Designing a nanobody against a DUF296 domain-containing protein

Target, a DUF296 domain-containing protein from an Acidobacteriota bacterium: MKSQTFPQHRDHLLVLNPNDEFFACLTEFAKKTGIEGARFAAIGAFESSTVAYWNRETRQYENMEVSEQVEVASLSGSIGRSGDDVKIHAHAVLDRRYGSAIGGHLVRGVVYPTLEIFVVDYGTRLTRRMDDKTGLWLLDL

Starting nanobody, numbered sequentially along the chain: EVQLVESGGGLVQAGGSLRLSCVASGITISSYYIAWYRQPPGNERDWVATIILKYIFYADSVKGRFTVSRDNAKNTLYLQMNSLEPEDTATYYCWDKMNSIWGQGTLVTVSS

The predicted pose of the binder on its target:
Amino acid sequence: MKSQTFPQHRDHLLVLNPNDEFFACLTEFAKKTGIEGARFAAIGAFESSTVAYWNRETRQYENMEVSEQVEVASLSGSIGRSGDDVKIHAHAVLDRRYGSAIGGHLVRGVVYPTLEIFVVDYGTRLTRRMDDKTGLWLLDL
Amino acid sequence: EVQLVESGGGLVQAGGSLRLSCVASGITISSYYIAWYRQPPGNERDWVATIILKYIFYADSVKGRFTVSRDNAKNTLYLQMNSLEPEDTATYYCWDKMNSIWGQGTLVTVSS
């Protein structure tokens, strides 16, 4: 087990508009605001999205395209850095029109009509480093 | 299946220019999250630039000297490298976030 304690934090609220893309907008906000370590949670809707399953046997993501409007029932994750690169790790649960859900590692999310993102900015860098054993960008505490 | 193939590397004098290409298949570059990384000899891979839809982000060390562009008809991402310095010597890679795959890389050597 590894842990890190944060002495203080700032809270931000982002509201994304129709046609905004989750990763592009959150990356832009993180760079503009100087966020180097944060957690977030979001609710809203996507008009299209992609979620994925990481297959440990192949060491690859298996993408699942969601080409229909969904409710974002859960979207949470973290913002870290690898050098100057902003690394966003997110998982989501997406509710479809007739009540079934699909979820996983979020890869892409195009907003319609809105997404509310609540960010807890720790004011400290969370470093992500490529892990040779998995090929994933893991937190390096 | 998704493949990324880099090209355009070579030997260039300090102050010179090169344009690298990353040709993608199995994805549409205009819709994706693709990044350039570089690995200097004996070092870890360093981030260079990222394109997410219409947004482009650069590492501070290359800002103003390197430019990312794309040609949607050729499904190709470009890295225009100007004012090259010996410190830019590295193998340059594309990385596709959606599939978590790398290209094979193209070597750039900047001589003094």

Every structure and binding effect described here was predicted by computation, and none was measured.

Round 1. F57R replaced a CDR2 phenylalanine that lay against Thr27, Glu28 and Lys31 on a target helix. The mutation was predicted to be strongly deleterious, and no reliable binding pose emerged. Although arginine might have paired with Glu28, it probably covered the helix less well than the ring and brought a positive charge near Lys31.

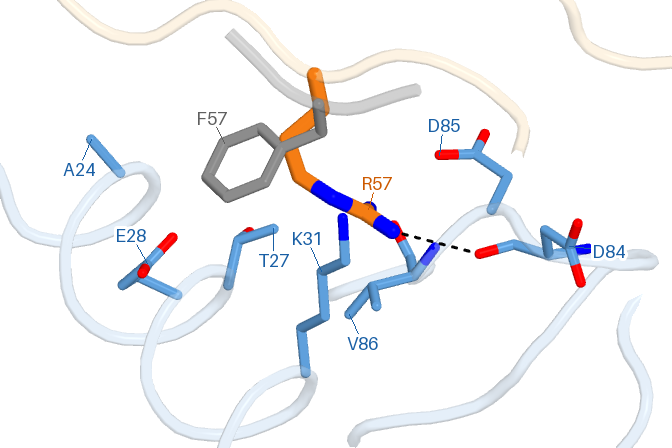
F57R beside target Ala24, Thr27, Glu28 and Lys31, with the old side chain in gray, the new one in orange and target residues in blue. Only one of the repeated predictions is pictured each time, with dashes for its possible hydrogen bonds; a bond that most other predictions lack is treated as absent in the text.

Round 2. K97L changed a CDR3 lysine that rested on the target's Phe23. The variant was predicted to bind far more weakly and could not be placed with confidence. Leucine would seem a natural partner for phenylalanine, but the site may have needed lysine's longer, unbranched chain or its charged tip.

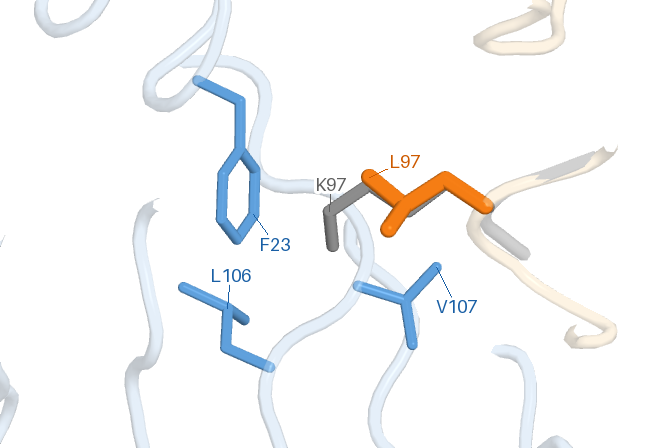
K97L laid onto the earlier design's pose, near target Phe23, Leu106 and Val107.

Round 3. N99T altered a CDR3 asparagine that only grazed the target's Asn63. This was predicted to be beneficial, and the variant became the best design so far. Thr99 made no persistent contact itself, but the nanobody's Tyr32 and Lys97 both gained packing against target Val107. The benefit was therefore probably indirect, perhaps because a β-branched residue steadied the loop.

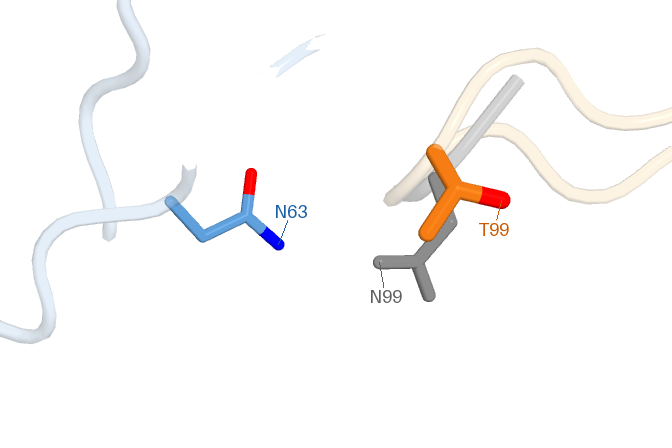
N99T next to target Asn63.

Round 4. I52H/Y55R changed CDR2 residues that both met the target helix, Ile52 at Ala24 and Thr27, and Tyr55 at Ala24 and Glu28. Predicted binding fell sharply, leaving no trustworthy pose. More polar side chains may have been poor covers for the small, nonpolar Ala24, though neither mutation could be blamed individually.

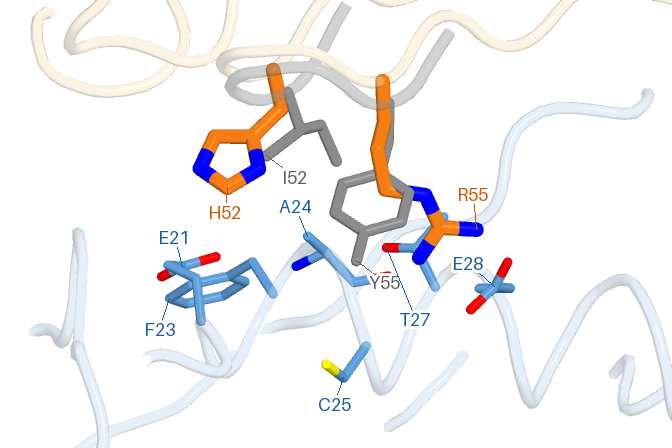
I52H/Y55R laid onto the earlier design's pose, with target Ala24, Thr27 and Glu28 among the residues drawn.

Round 5. F57W/Y58W enlarged neighboring CDR2 rings: Phe57, on target Thr27, Glu28 and Lys31, and Tyr58, which just brushed Lys31. The pair was predicted to be neutral and was not kept. Trp57 preserved the helix packing and added a hydrogen bond to Glu28, while Trp58 found no lasting partner. Other contacts were traded, with the nanobody's Thr99 gaining a backbone hydrogen bond to target Tyr61 and its Asp60 losing one to target Asp84. The helix apparently had room for a larger ring, but the extra bonds brought no net advantage.

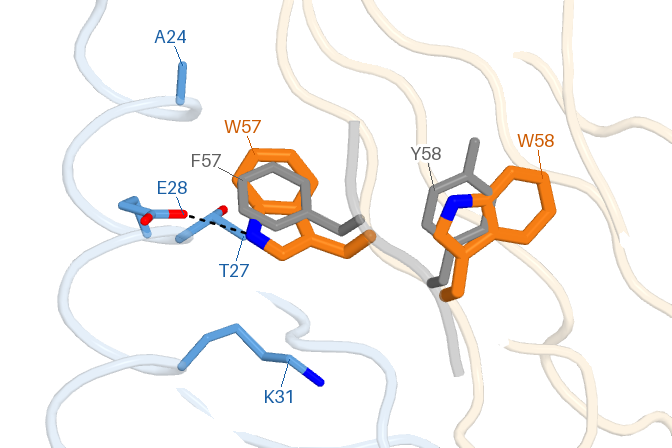
F57W/Y58W alongside target Ala24, Thr27, Glu28 and Lys31.

Round 6. Y32R/K97Q involved Tyr32 in CDR1, which touched target Glu21, Val107 and Arg108 and hydrogen-bonded to Glu21 and the Val107 backbone, and Lys97, which lay on target Phe23 and Val107. Much weaker binding was predicted, with no dependable pose. Arg32 may have been repelled by the target's Arg108. Alternatively, as round 2 suggested, losing Lys97 may have been enough.

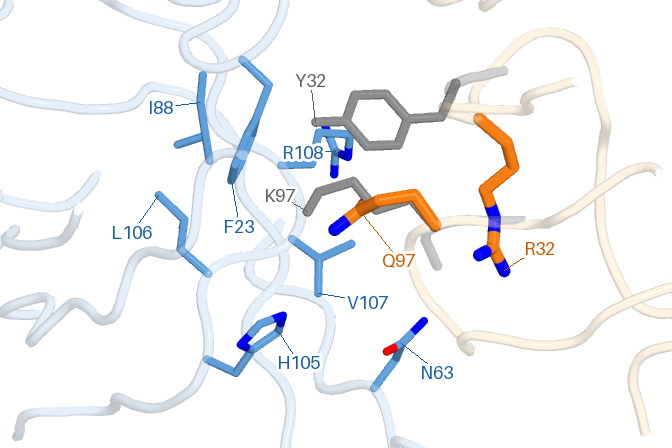
Y32R/K97Q laid onto the earlier design's pose, near target Phe23, Val107 and Arg108.

Round 7. Y33G/F57M removed a CDR1 ring in marginal contact with target Phe23 and Val86, along with the Phe57 ring on the helix. Together they were predicted to be highly deleterious, and the complex could not be modelled confidently. Flexible methionine may have been an inadequate substitute for a flat ring, and glycine may have loosened CDR1.

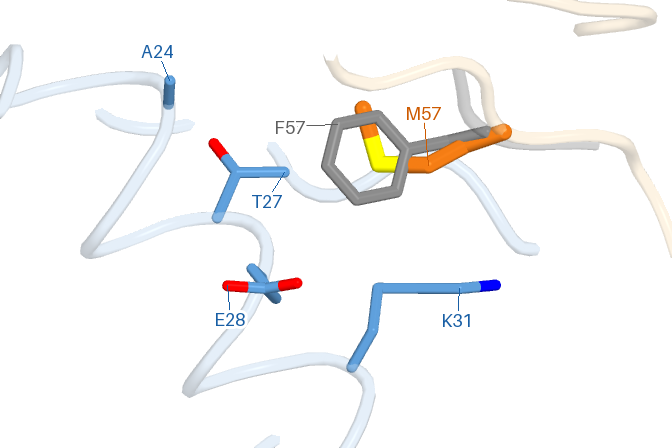
F57M facing target Ala24, Thr27, Glu28 and Lys31.

Round 8. T99V/S100N changed Thr99, which had no stable partner, and its CDR3 neighbor Ser100, which lightly touched target Tyr61. This variant was predicted to bind more tightly and became the best design so far. Val99 packed against target Gln60 and formed a backbone-to-backbone hydrogen bond with Tyr61, while Asn100 lay on Tyr61 and hydrogen-bonded to the backbone of target Gly135. Closer pairing of CDR3 with this strand plausibly outweighed the loss of the nanobody's Asp60 bond to Asp84 and its Lys97 contact with Val107.

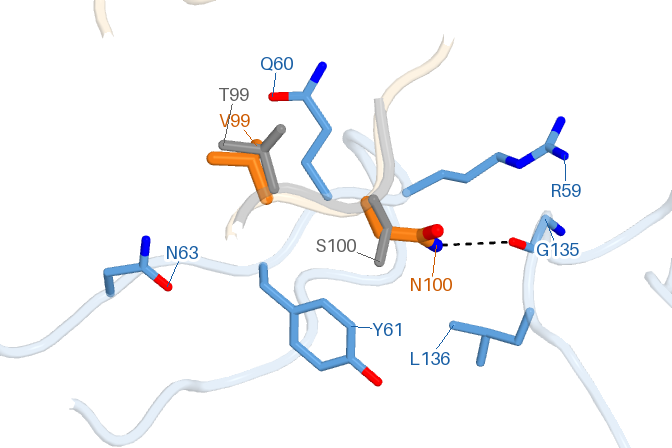
T99V/S100N with target Gln60, Tyr61 and Gly135 among the surrounding residues.

Round 9. Y33H/V99T replaced Tyr33, now packed against target Phe23, and Val99, which touched target Gln60 and paired with the Tyr61 backbone. Predicted binding was essentially unchanged, so the round 8 design stayed. His33 had no consistent contact. Thr99 gave up Gln60 but kept the backbone bond, and the nanobody's Asp60 recovered its bond to target Asp84. Pairing with the strand evidently did not require valine.

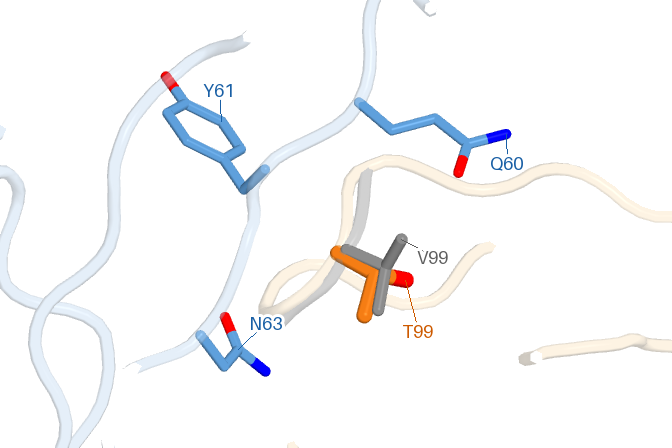
V99T beside target Gln60, Tyr61 and Asn63.

Round 10. L53P put proline in place of a CDR2 leucine that leaned on the target's Glu21. The predicted effect was severely deleterious. Pro53 no longer held that contact, and in CDR3 Met98 lost its packing on target Thr50. That more distant loss suggested that proline's constrained backbone had disturbed how the nanobody sat, beyond simply removing leucine's reach.

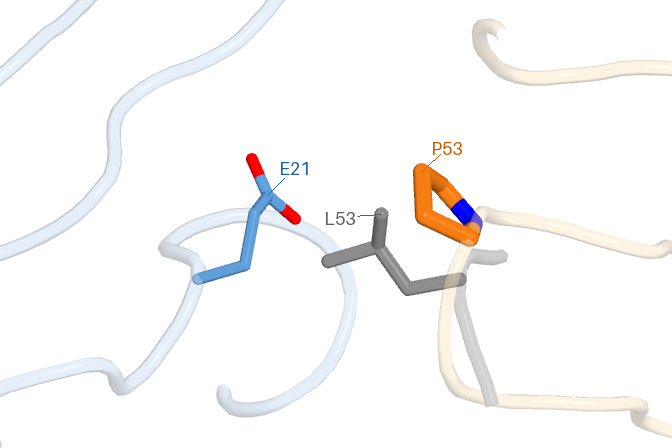
L53P next to target Glu21.

Round 11. Y32T/F57Q exchanged Tyr32, here resting on target Arg108, and Phe57, on the helix, for smaller polar residues. The variant was predicted to bind more weakly. Thr32 scarcely reached Arg108, and Gln57 kept Lys31 but lost Thr27 and Glu28. New hydrogen bonds from the nanobody's Tyr33 to target Glu21 and from its Thr50 to target Asp85 apparently could not make up for the lost packing.

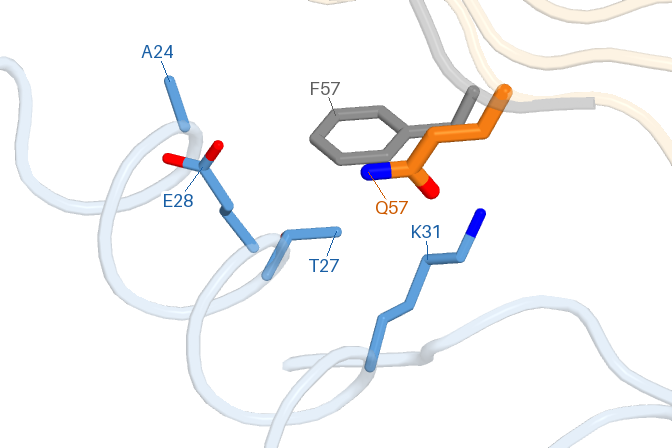
F57Q with target Ala24, Thr27, Glu28 and Lys31.

Round 12. T50V/V99A changed the nanobody's Thr50, a CDR2 residue at the fringe of target Asp85, and Val99, on target Gln60 and Tyr61. A large loss of binding was predicted, and no convincing pose was found. Valine removed a hydroxyl that had bonded to Asp85 in some variants, while alanine removed the β-branching that may have kept CDR3 extended. Either could have been responsible.

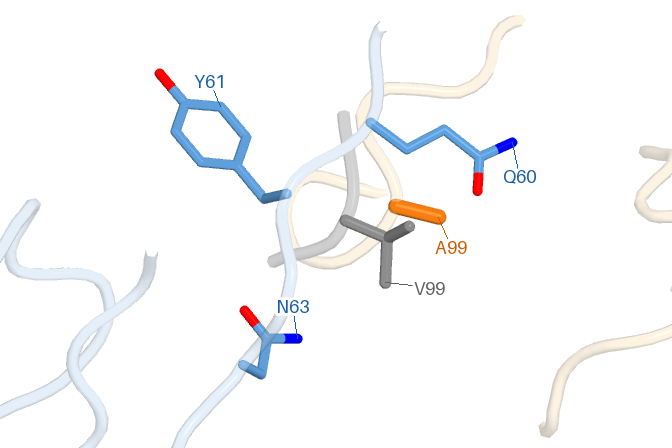
V99A near target Gln60, Tyr61 and Asn63.

Round 13. Y32H/V99T replaced Tyr32, on target Arg108, and again Val99, on target Gln60 and Tyr61. The combination was predicted to be beneficial and became the best design so far. His32 only skimmed target Asn63, and Thr99 kept the backbone bond to Tyr61. Elsewhere, the nanobody's Ile52 took up packing on Phe23 as Lys97 left it, Phe57 reached Ala24, and Asp60 regained its bond to Asp84. Since V99T had also been in the neutral round 9 pair, His32 may have helped the nanobody settle, but it was never tested alone and its own contacts explained little.

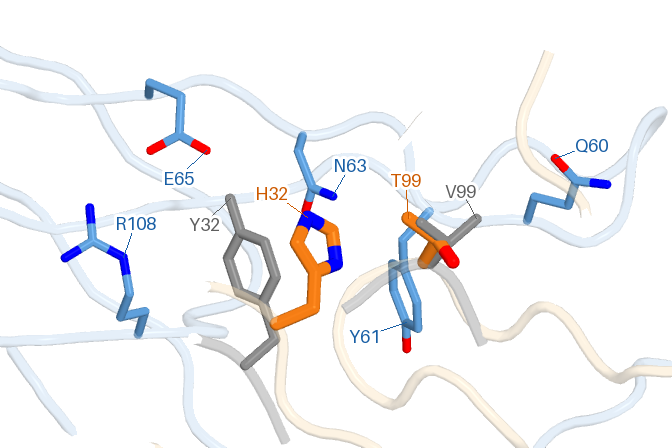
Y32H/V99T with target Gln60, Tyr61, Asn63, Glu65 and Arg108.

Round 14. F57Y/N100G added a hydroxyl to Phe57, which now spanned target Ala24, Thr27, Glu28 and Lys31, and removed the Asn100 side chain that engaged target Tyr61 and Gly135. The design was predicted to bind much more weakly. Tyr57 hydrogen-bonded to Glu28 but packed only on Thr27 and Lys31. Gly100 hardly met Tyr61 and lost the Gly135 bond, and the nanobody's Asp60 again let go of Asp84. Given that tryptophan had been tolerated at 57, losing Asn100 seemed the likelier cause, although the two were not separated.

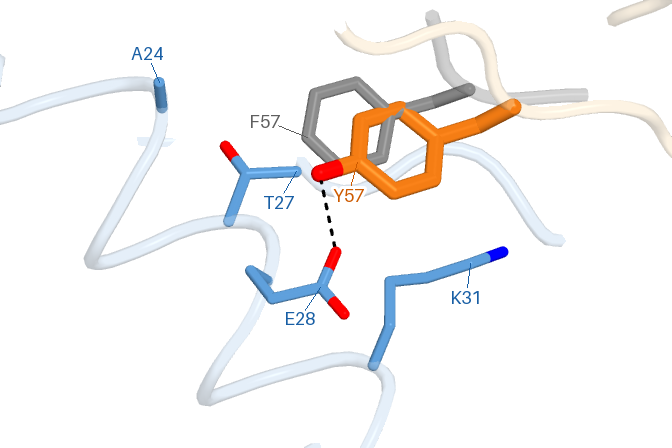
F57Y against target Ala24, Thr27, Glu28 and Lys31.

Round 15. Y33H/A59G changed Tyr33, which by now hydrogen-bonded to target Glu21 and packed on Glu21, Phe23 and Arg108, and Ala59, a CDR2 residue barely reaching target Asp84. Tighter binding was predicted, and both mutations were kept. His33 left Glu21, stayed on Phe23 and Arg108, and hydrogen-bonded to the backbone of target Val107, while Gly59 remained peripheral. His33 had found no such place in round 9, so its fit may have depended on the neighboring His32 or on backbone freedom from Gly59.

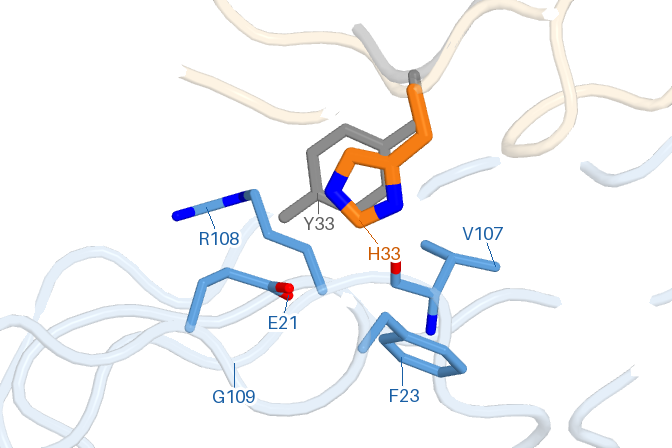
Y33H among target Glu21, Phe23, Val107, Arg108 and Gly109.

The round 15 design was the best overall. It carried Y32H/Y33H/A59G/N99T/S100N, had a confidently modelled interface, and was predicted to bind far more tightly than the starting nanobody.

Final nanobody: EVQLVESGGGLVQAGGSLRLSCVASGITISSHHIAWYRQPPGNERDWVATIILKYIFYGDSVKGRFTVSRDNAKNTLYLQMNSLEPEDTATYYCWDKMTNIWGQGTLVTVSS

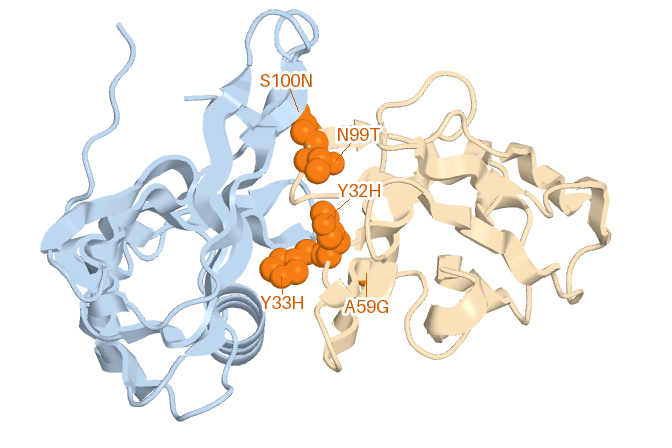
The final complex, with the target in pale blue, the nanobody in pale orange and side chains that differ from the start as orange spheres.

For this target, the predictions favored broad, largely nonpolar cover of the helix from Phe23 to Lys31, supplied by the nanobody's Ile52, Tyr55 and Phe57, with Leu53 on the nearby Glu21. Position 57 appeared to need an aromatic ring, and phenylalanine was sufficient. In CDR3 they favored β-branched threonine or valine at 99, pairing with the target's Tyr61 backbone, and asparagine at 100, reaching Tyr61 and Gly135. In CDR1 they favored histidines at 32 and 33 in the final combination, with His33 meeting target Phe23, Val107 and Arg108.

Other contacts were present at both start and finish but were never tested by mutation. The nanobody's Tyr37, Trp95 and Trp102 packed on target Trp137, its Tyr37 and Trp47 engaged the stretch from Asp84 to Lys87, its Glu44 formed a salt bridge with Arg129, and its Met98 lay on Val107.

The clearest things to avoid, each predicted to be strongly deleterious alone, were arginine at 57, proline at 53 and leucine in place of Lys97, even though that lysine was not a prominent contact in the final model. Paired mutations also argued, less directly, against His52 with Arg55, nonaromatic residues at 57, and cutting 33, 99 or 100 down to glycine or alanine.